The surface this binder covers is a strip of greasy strand residues, edged by acidic side chains and flanked by a loop. It belongs to a Peptidase M48 domain-containing protein from Pseudomonadota, and the sequence used may be one domain of it. The binder is a nanobody, a single antibody domain that makes most of its contacts through three loops, CDR1 to CDR3. Everything here, structures and outcomes alike, is computed; no binding has been measured.

Target sequence: MKYLILIILLTLNLNAKAESVPEIADPKLNDVALAIYVEGEIVILYNPNFCNMLGPLVCKFFLAHEYGHINLGHVLTGTYSAQTDLEADCWAVKNAPLLHVQAAHQHFLKDGFMGNWPHGTGVKRAERMSYCSAF

Starting nanobody: QVKLQQSGGGLVQPGGSLRLSCAASESIDGFHIMGWYRQAPGNQRELVATIYSGGVTRYADSVKGRFTISRDNAKNTVYLQMNNLEPGDTAVYYCNLIIYESRTQYYRYWGQGTQVTVSS

Here is the predicted structure of the unmutated complex.
Amino acid sequence: MKYLILIILLTLNLNAKAESVPEIADPKLNDVALAIYVEGEIVILYNPNFCNMLGPLVCKFFLAHEYGHINLGHVLTGTYSAQTDLEADCWAVKNAPLLHVQAAHQHFLKDGFMGNWPHGTGVKRAERMSYCSAF
Amino acid sequence: QVKLQQSGGGLVQPGGSLRLSCAASESIDGFHIMGWYRQAPGNQRELVATIYSGGVTRYADSVKGRFTISRDNAKNTVYLQMNNLEPGDTAVYYCNLIIYESRTQYYRYWGQGTQVTVSS
């Protein structure tokens, strides 16, 4: 499923295209998914092995998180922090299909404190998602 | 260190065709971008075409429809097929490889350059 990237067109007008973001497999990526700016455009890298381990619904939530960074302007401004990760998670909660959000929430609850994802871990991330209410 | 070996190029009349090749000395496992830039005398080096790992291609507007970038993964080689060449395509063409390790950590490699001359 592709997400609409309306806000980025205004900030990238000089060198950007109004097209879907390429999603490119990178089996060496030390993350499930990562939005980056390369050669005048944004792409999303994803680790297919990590996606296979998580399953398709949870993997798609991780992709939606990166679309959150894209749509909120974090990729182009290079602004990454606990706050922008919260904003990206809440963007994903608001915009991803409910089944993906529910699967990810359950995944983070089961992950407990064992997760080591760059964007936050386990129970803490599940709690954070619950506070994205009243969109 | 990855090395890029270029071949092809030369002198051609307007309307003619050339094919450039660029072989990387080893396979690249992670995300990377290969392609060509060109530089005519007195000008800045400009992007011509790129191909991402995974096969996504991009072209400069000035060559779109005339040039085609492709890749042979078994040979770690990219090709630039240049058709309907114009005098404005005269330049030194440089193969380029970019290896991304993170959002901010990448390495860029250049080939030795290949002259393409389109007679006026």
């Amino acid at each position: 499923m592709k997400y609409l990237i309306l806000i980025i067109l205004l900030t990238l007008n000089l060198n950007a295209k109004a097209e879907s973001v390429p999603e490119i497999a990178d089996p060496k990526l030390n993350d499930v998914a990562l939005a980056i700016y390369v050669e005048g455009e944004i792409v999303i890298l994803y680790n297919p092995n990590f996606c296979n381990m998580l399953g398709p619904l949870v993997c798609k939530f991780f992709l939606a998180h990166e679309y959150g960074h894209i749509n909120l302007g974090h990729v182009l401004t290079g602004t990454y922090s606990a706050q922008t990760d919260l904003e990206a998670d809440c963007w994903a909660v608001k915009n991803a299909p409910l089944l993906h959000v529910q699967a990810a929430h359950q995944h983070f609850l089961k992950d407990g404190f064992m997760g080591n994802w760059p964007h936050g871990t386990g129970v803490k991330r599940a709690e954070r998602m619950s506070y994205c209410s009243a969109f | 260190q990855v090395k890029l070996q270029q071949s092809g190029g030369g002198l051609v009349q307007p309307g003619g065709s050339l094919r450039l090749s660029c072989a990387a000395s080893e396979s690249i496992d992670g995300f990377h971008i290969m392609g060509w830039y060109r530089q005519a005398p007195g000008n800045q080096r400009e992007l011509v075409a790129t191909i991402y790992s995974g096969g996504v291609t991009r072209y400069a507007d000035s060559v779109k429809g005339r040039f085609t970038i492709s890749r042979d993964n078994a040979k770690n080689t990219v090709y630039l097929q240049m058709n309907n060449l114009e005098p404005g395509d005269t330049a030194v063409y440089y193969c380029n490889l970019i290896i991304y390790e993170s959002r901010t950590q990448y390495y860029r490699y250049w080939g030795q350059g290949t002259q393409v001359t389109v007679s006026s």

Numbers run sequentially along each chain. On the target, Ile24, Ile36, Val38 and Leu45 form the greasy strip, Glu39 and Glu41 supply negative charge, and Asp26 and Lys28 sit in the loop. In the starting design, the binder's Phe31 (CDR1) packs into the strip, Arg58 (CDR2) pairs with Glu41, and Arg108 (CDR3) pairs with Glu39. This design is the first reference; a variant replaces it only if it is predicted to bind better.

True or false: the G30S + S53R + Y100F variant is predicted to bind the target less tightly than the reference does. In the reference, Gly30 (CDR1) lightly touches Asp26 and Lys28, Ser53 (CDR2) brushes Ile24, and Tyr100 (CDR3) packs against Val38. True: binding is predicted to be far weaker, and the reference stays. The model finds no reliable arrangement for the variant, so its contacts cannot explain the loss or divide the blame.

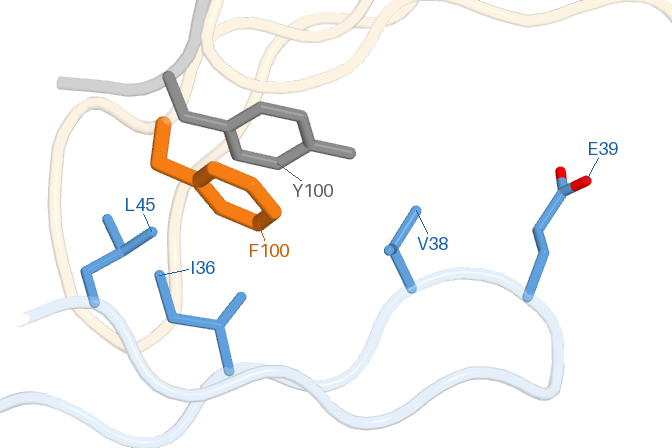
Y100F, with the old side chain in gray, the new one in orange and the target's Ile36, Val38, Glu39 and Leu45 in blue. Throughout, dashed lines are the polar contacts of just the one model drawn; a bond that most other predictions lack is treated as absent in the text.

Is the V56T variant predicted to be the better binder? Val56, in CDR2, makes only slight contact with the target's Pro22. Yes, it is predicted better, and it becomes the reference. Thr56 now packs against Ile24, while the whole pose shifts: Phe31 gains a backbone-to-backbone hydrogen bond with Lys28 and contact with Leu29, but gives up Ile24 and Val38. Threonine matches valine in size and adds a hydroxyl, yet no hydrogen bond from it appears, so the contacts leave the gain only partly explained.

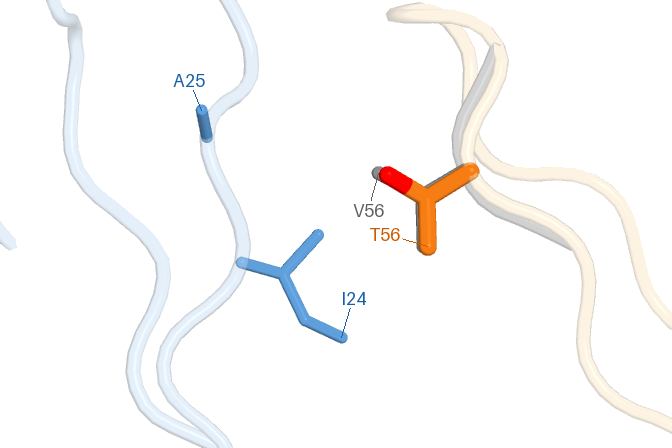
V56T beside the target's Ile24 and Ala25, with the old binder laid onto the new pose.

Consider Y52N + T104I + R108E. Is it predicted to raise, lower or preserve binding? Tyr52 (CDR2) packs on Ile24 and Leu45, Thr104 (CDR3) rests on Tyr80, and Arg108 forms a salt bridge with Glu39. The prediction is that it lowers binding, by a large margin, so the reference holds. No dependable pose emerges. One likely factor is R108E, which would set a negative charge against Glu39, though the three replacements are not separated.

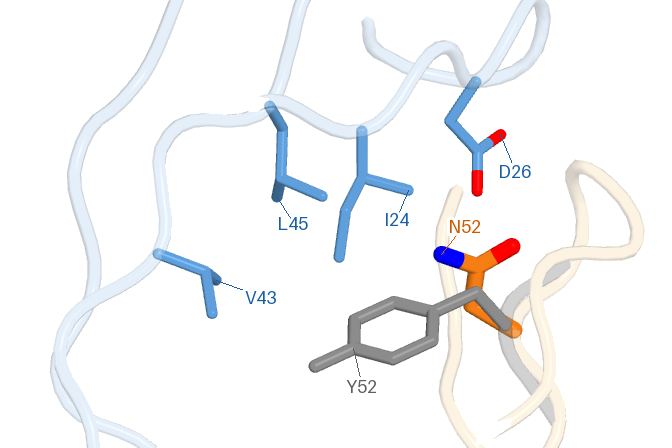
Y52N near the target's Ile24, Asp26, Val43 and Leu45, with the variant laid onto the earlier design's pose.

In which direction is Y52M, on its own, predicted to move binding? The tyrosine it removes is the one packed on Ile24 and Leu45. Downward: binding is predicted to deteriorate badly, and the reference is kept. Again the model gives no trustworthy pose. Methionine is greasy but has no ring, so this spot may favor an aromatic side chain rather than just any greasy one.

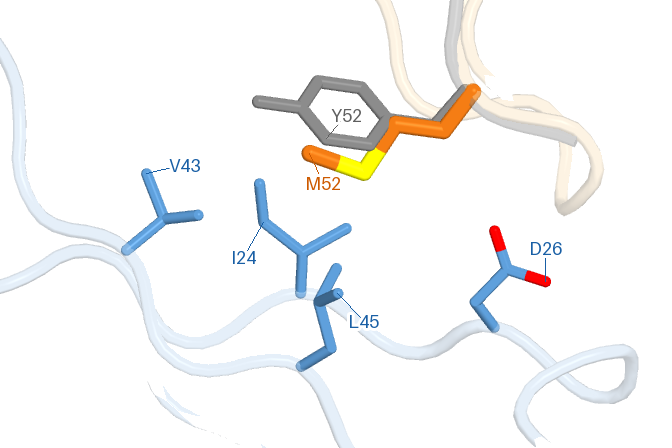
Y52M near the target's Ile24, Asp26, Val43 and Leu45, with the variant laid onto the earlier design's pose.

True or false: G30E + F31M + Y52N is predicted to bind less tightly than the reference. Gly30 lightly touches Lys28; Phe31 packs on Asp26, Leu29, Ile36 and Leu45 and shares a backbone hydrogen bond with Lys28; Tyr52 covers Ile24 and Leu45. True, and the predicted drop is large, so nothing is carried forward. The variant's pose is unreliable. Losing two aromatic rings from a greasy surface probably hurts, but the share of each replacement is unknown.

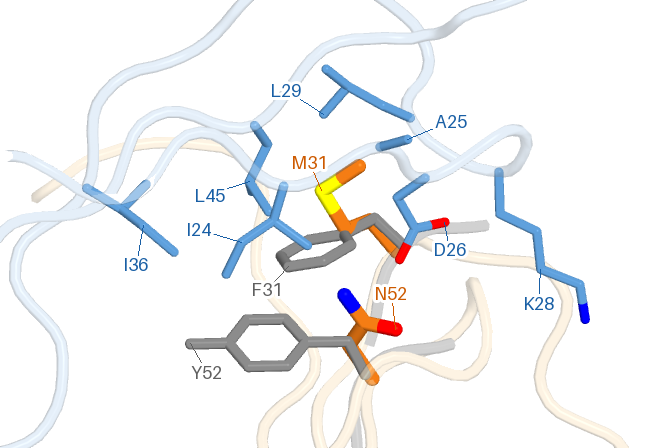
F31M and Y52N among target residues including Ile24, Asp26, Lys28, Leu29, Ile36 and Leu45, with the variant laid onto the earlier design's pose.

Is I33V + Y52F + Y106R predicted to be the better binder? Ile33 (CDR1) lightly touches Ile36 and Val38, Tyr52 packs on Ile24 and Leu45, and Tyr106 (CDR3) has no lasting contact with the target. Yes, it is predicted to be far better, and it becomes the reference. Phe52 keeps both its partners and adds Val38, Val33 still grazes Val38, and Arg106 touches nothing steadily. Elsewhere, Ile28's backbone gains a hydrogen bond to Lys28. Dropping tyrosine's hydroxyl may suit this greasy patch, but the three replacements came together and none can claim the gain.

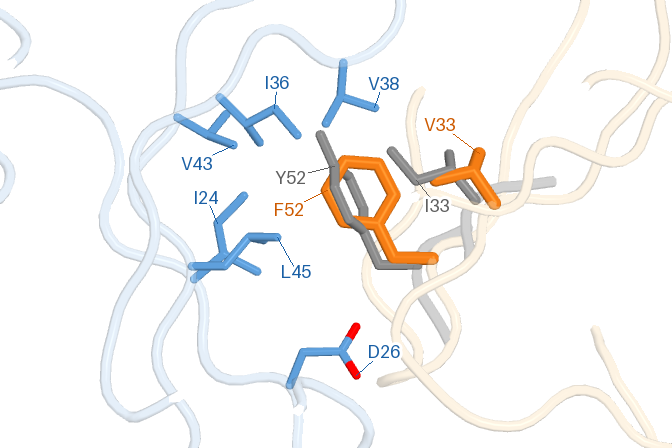
Y52F and I33V near the target's Ile24, Asp26, Ile36, Val38, Val43 and Leu45.

Consider G30L. Is it predicted to raise, lower or preserve binding? Gly30 makes light contact with Lys28 and Asn30 of the target. It lowers binding, with a large predicted loss, and the reference stands. Leu30 finds no steady partner, the pose shifts, and the backbone hydrogen bonds from Ile28 and Phe31 to Lys28 disappear. Glycine has no side chain, so adding one here probably disturbs the fit of the loop.

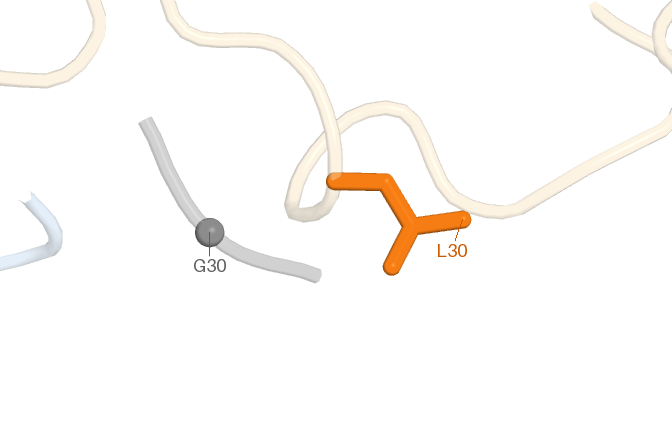
G30L, with the old binder laid onto the new pose and no target residue close enough to be drawn.

Which way is F52Y + Y100K + S102G predicted to send binding? Phe52 packs on Ile24, Val38 and Leu45, Tyr100 on Ile36 and Val38, and Ser102 (CDR3) on nothing steady. Downward, and far so by prediction; the reference is unchanged. The binder adopts a different pose, in which Tyr52 trades Val38 for Val43 and Lys100 pairs with Asp31 and packs on Leu34. Lysine's charge is a doubtful substitute for tyrosine beside Ile36 and Val38, though the combination hides which replacement matters most.

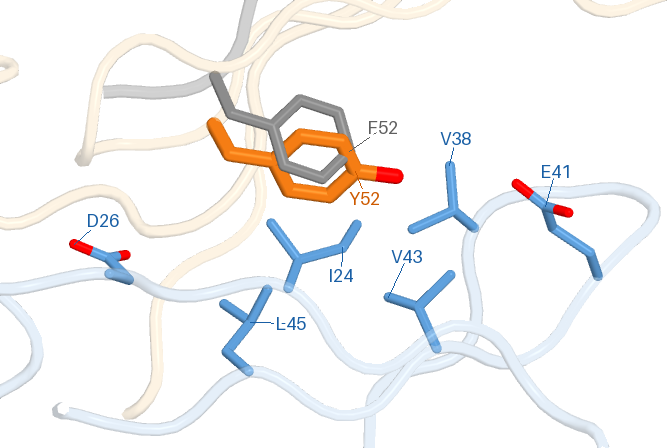
F52Y near the target's Ile24, Asp26, Val38, Glu41, Val43 and Leu45.

True or false: V33I + T56V + Y107N is predicted to bind less tightly than the reference. Val33 grazes Val38, Thr56 packs on Ile24, and Tyr107 (CDR3) lacks a steady contact. True: the predicted binding is far weaker, and the reference remains. Ile33 now packs on Val38 and Val56 keeps Ile24, but Phe31 and Phe52 both lose Val38, and Ile98 loses Glu39. The larger isoleucine may crowd the two phenylalanines, an inference this grouped test cannot confirm.

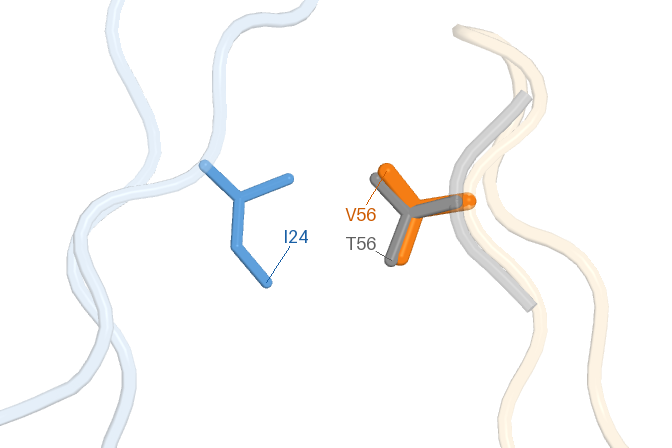
T56V beside the target's Ile24.

Is F52L + Y100R + R103K a predicted improvement? Phe52 covers Ile24, Val38 and Leu45; Tyr100 packs on Ile36 and Val38; Arg103 (CDR3) packs on Leu34 and Tyr80 and forms a salt bridge with Glu66. No, it is predicted far worse and is set aside. Leu52 retains only Ile24, Arg100 moves to Leu45, and Lys103 keeps its packing but not the salt bridge. The pose also shifts, and the backbone bonds to Lys28 vanish. Lost packing and lost charge pairing both plausibly contribute.

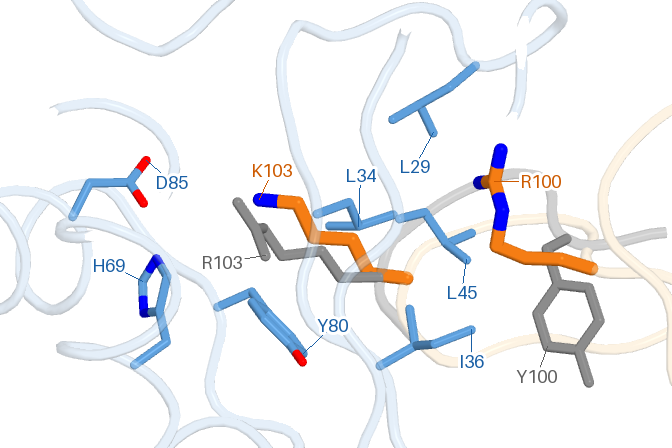
R103K and Y100R among target residues including Leu34, Ile36, Leu45, His69, Tyr80 and Asp85.

Consider G30Y + S53A + R103Q. What is predicted to happen to binding? Gly30 lightly touches Lys28 and Asn30, Ser53 hydrogen-bonds to Asp26 and packs on Lys28, and Arg103 holds Glu66 while packing on Leu34 and Tyr80. Binding is predicted to fall far, leaving the reference in place. The variant yields no firm pose. Alanine cannot make serine's side-chain hydrogen bond and glutamine carries no charge for Glu66, so either could contribute.

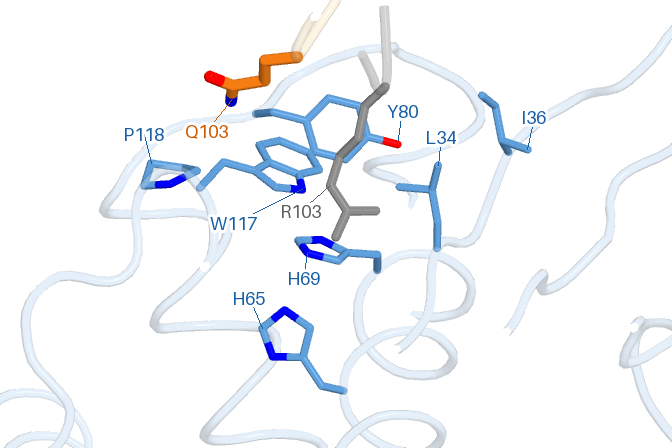
R103Q near target residues including Leu34, Ile36, His69, Tyr80 and Trp117, with the variant laid onto the earlier design's pose.

Is G30N, a single replacement, predicted to push binding up or down? The glycine makes only light contacts, with Lys28 and Asn30. Down, and by a wide predicted margin; the reference survives. Asn30 gains no lasting partner, the pose shifts, and the backbone hydrogen bonds to Lys28 from Ile28 and Phe31 are gone. As a polar side chain fares no better than leucine did, the likely problem is having a side chain here at all.

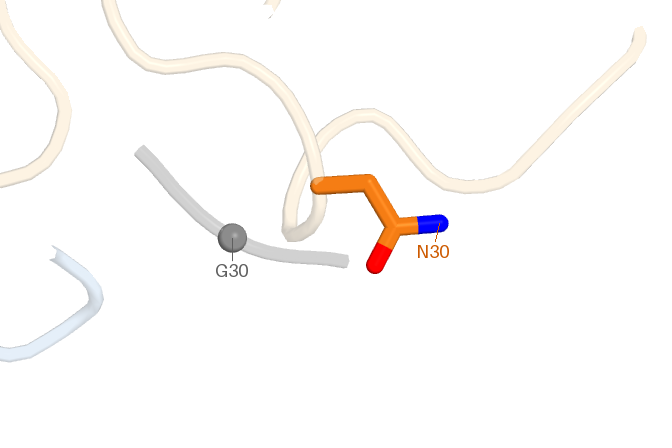
G30N, with the old binder laid onto the new pose and no target residue close enough to be drawn.

True or false: G30Y + F52Y + R103F is predicted to bind less tightly than the reference. Gly30 lies lightly by Lys28 and Asn30, Phe52 fills the space over Ile24, Val38 and Leu45, and Arg103 pairs with Glu66 and packs on Leu34 and Tyr80. True, with a predicted loss that is again large, so the reference stays. The pose is a different one: Tyr52 meets Tyr37 and Leu76, while Phe103 lands among Ala64, Tyr67, Trp91, Ala96 and Pro97. An uncharged ring may prefer those greasy neighbors, but three replacements are in play.

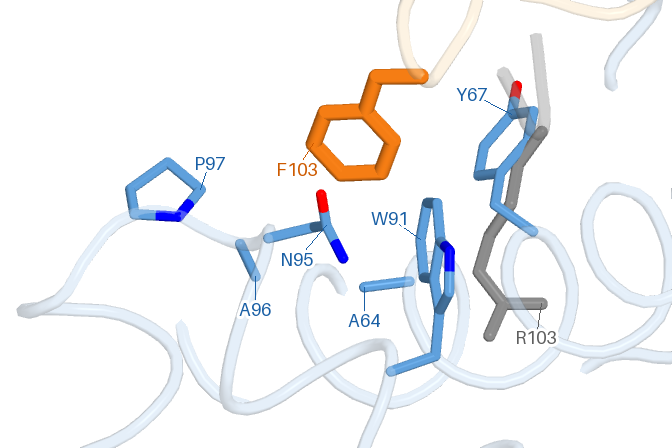
R103F among the target's Ala64, Tyr67, Trp91, Asn95, Ala96 and Pro97, with the old binder laid onto the new pose.

Is R58M predicted to be the better binder? Arg58 forms a salt bridge with the target's Glu41. No, it is predicted far worse, and the reference is retained. Met58 still packs on Glu41, but Ile28's backbone bond to Lys28 and Phe31's contact with Val38 are lost. Methionine has no charge to offer the glutamate, which is the likeliest reason for the drop.

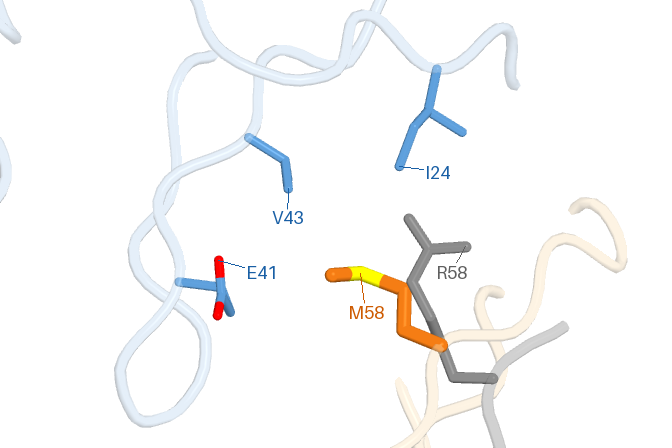
R58M near the target's Ile24, Glu41 and Val43.

Consider G30D + F52L + R106N. Is it predicted to raise, lower or preserve binding? Gly30 sits lightly against Lys28 and Asn30, Phe52 packs on Ile24, Val38 and Leu45, and Arg106 has no steady contact. It lowers binding, far below the reference by prediction, so none of it is kept. No credible pose results. Losing the ring at position 52 is one plausible cause, but the test does not isolate it.

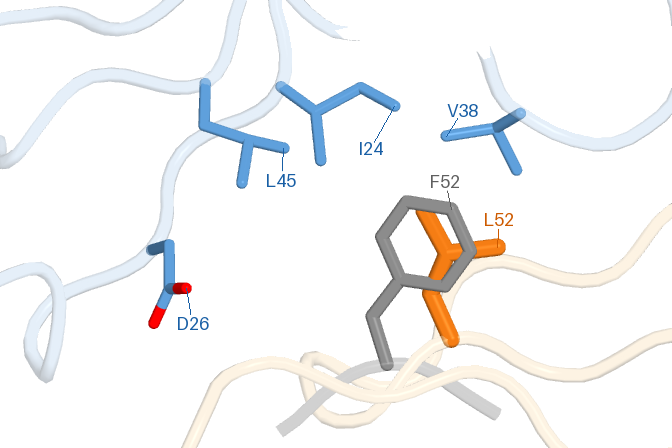
F52L near the target's Ile24, Asp26, Val38 and Leu45.

For G30S + F31L + S53R, which way is binding predicted to go? Gly30 has its light contacts; Phe31 packs on Asp26, Leu29, Val38 and Leu45 and shares a backbone hydrogen bond with Lys28; Ser53 hydrogen-bonds to Asp26 and packs on Lys28. Downward: binding is predicted to be plainly worse, and the reference stands. Arg53 does form a salt bridge with Asp26, but Leu31 keeps only Leu45, and the Lys28 backbone bonds disappear. The new charge pair apparently does not repay what is lost around it.

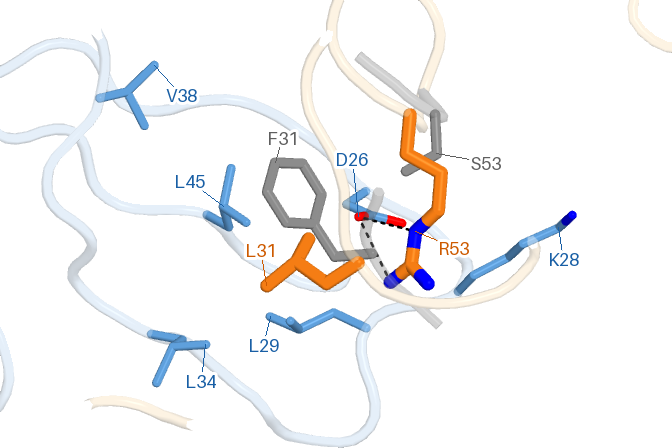
F31L and S53R near the target's Asp26, Lys28, Leu29, Leu34, Val38 and Leu45.

Is R103Y predicted to improve on the reference? It removes the arginine that pairs with Glu66 and packs on Leu34 and Tyr80. No, it is predicted worse, so the reference is not replaced. Tyr103 sits among Ala64, Tyr67, Trp91, Ala96 and Pro97, and the binder takes a different pose. Tyrosine can pack, but it cannot supply arginine's positive charge, a likely part of the loss.

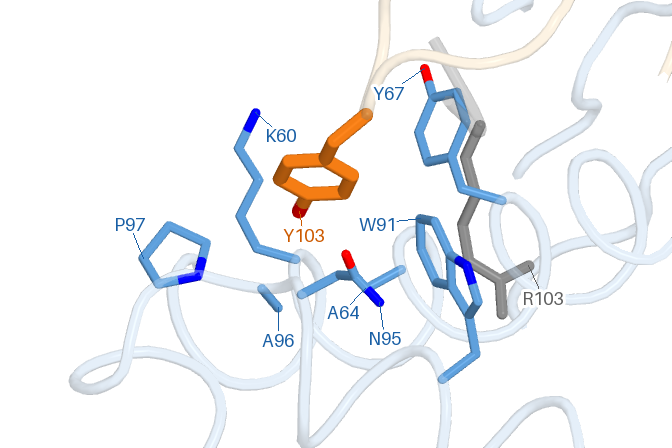
R103Y among target residues including Ala64, Tyr67, Trp91, Ala96 and Pro97, with the old binder laid onto the new pose.

The best design overall is therefore the reference set by I33V + Y52F + Y106R, which also carries V56T. It is predicted to bind far better than the starting nanobody.

Final nanobody: QVKLQQSGGGLVQPGGSLRLSCAASESIDGFHVMGWYRQAPGNQRELVATIFSGGTTRYADSVKGRFTISRDNAKNTVYLQMNNLEPGDTAVYYCNLIIYESRTQRYRYWGQGTQVTVSS

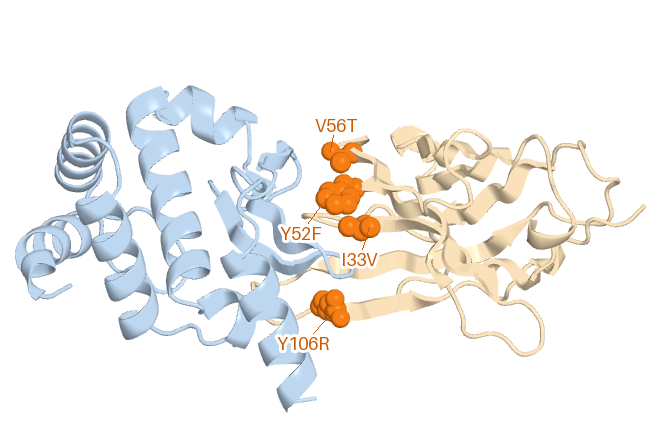
The whole final complex, with the target in pale blue, the binder in pale orange and the side chains that differ from the start as orange spheres.

What does this target want from a binder? The predictions favor aromatic side chains over the greasy strip: phenylalanine at 31 and 52, and tyrosine at 100. At 52, methionine alone is predicted to fail, and asparagine and leucine appear only in losing groups; the step from tyrosine to phenylalanine came within a winning group. The evidence at 31 and 100 is all from groups.

Around that strip, positive charge should meet negative. Arg58 opposite Glu41 and Arg103 opposite Glu66 are each supported by a single replacement that removes the charge and is predicted to lose. Arg108 opposite Glu39 looks equally sensible, but was tested only in company.

Position 30 is best left as glycine: leucine and asparagine each fare far worse alone in the predictions, and every other side chain tried there sits in a losing group. Threonine at 56 is favored over valine, for reasons the contacts do not fully show. Small Ser53, hydrogen-bonded to Asp26, is worth keeping, and valine at 33 looks suitable, though both rest on grouped tests. Above all, the predictions favor not trading away the loop's backbone hydrogen bonds to Lys28 for one new contact elsewhere.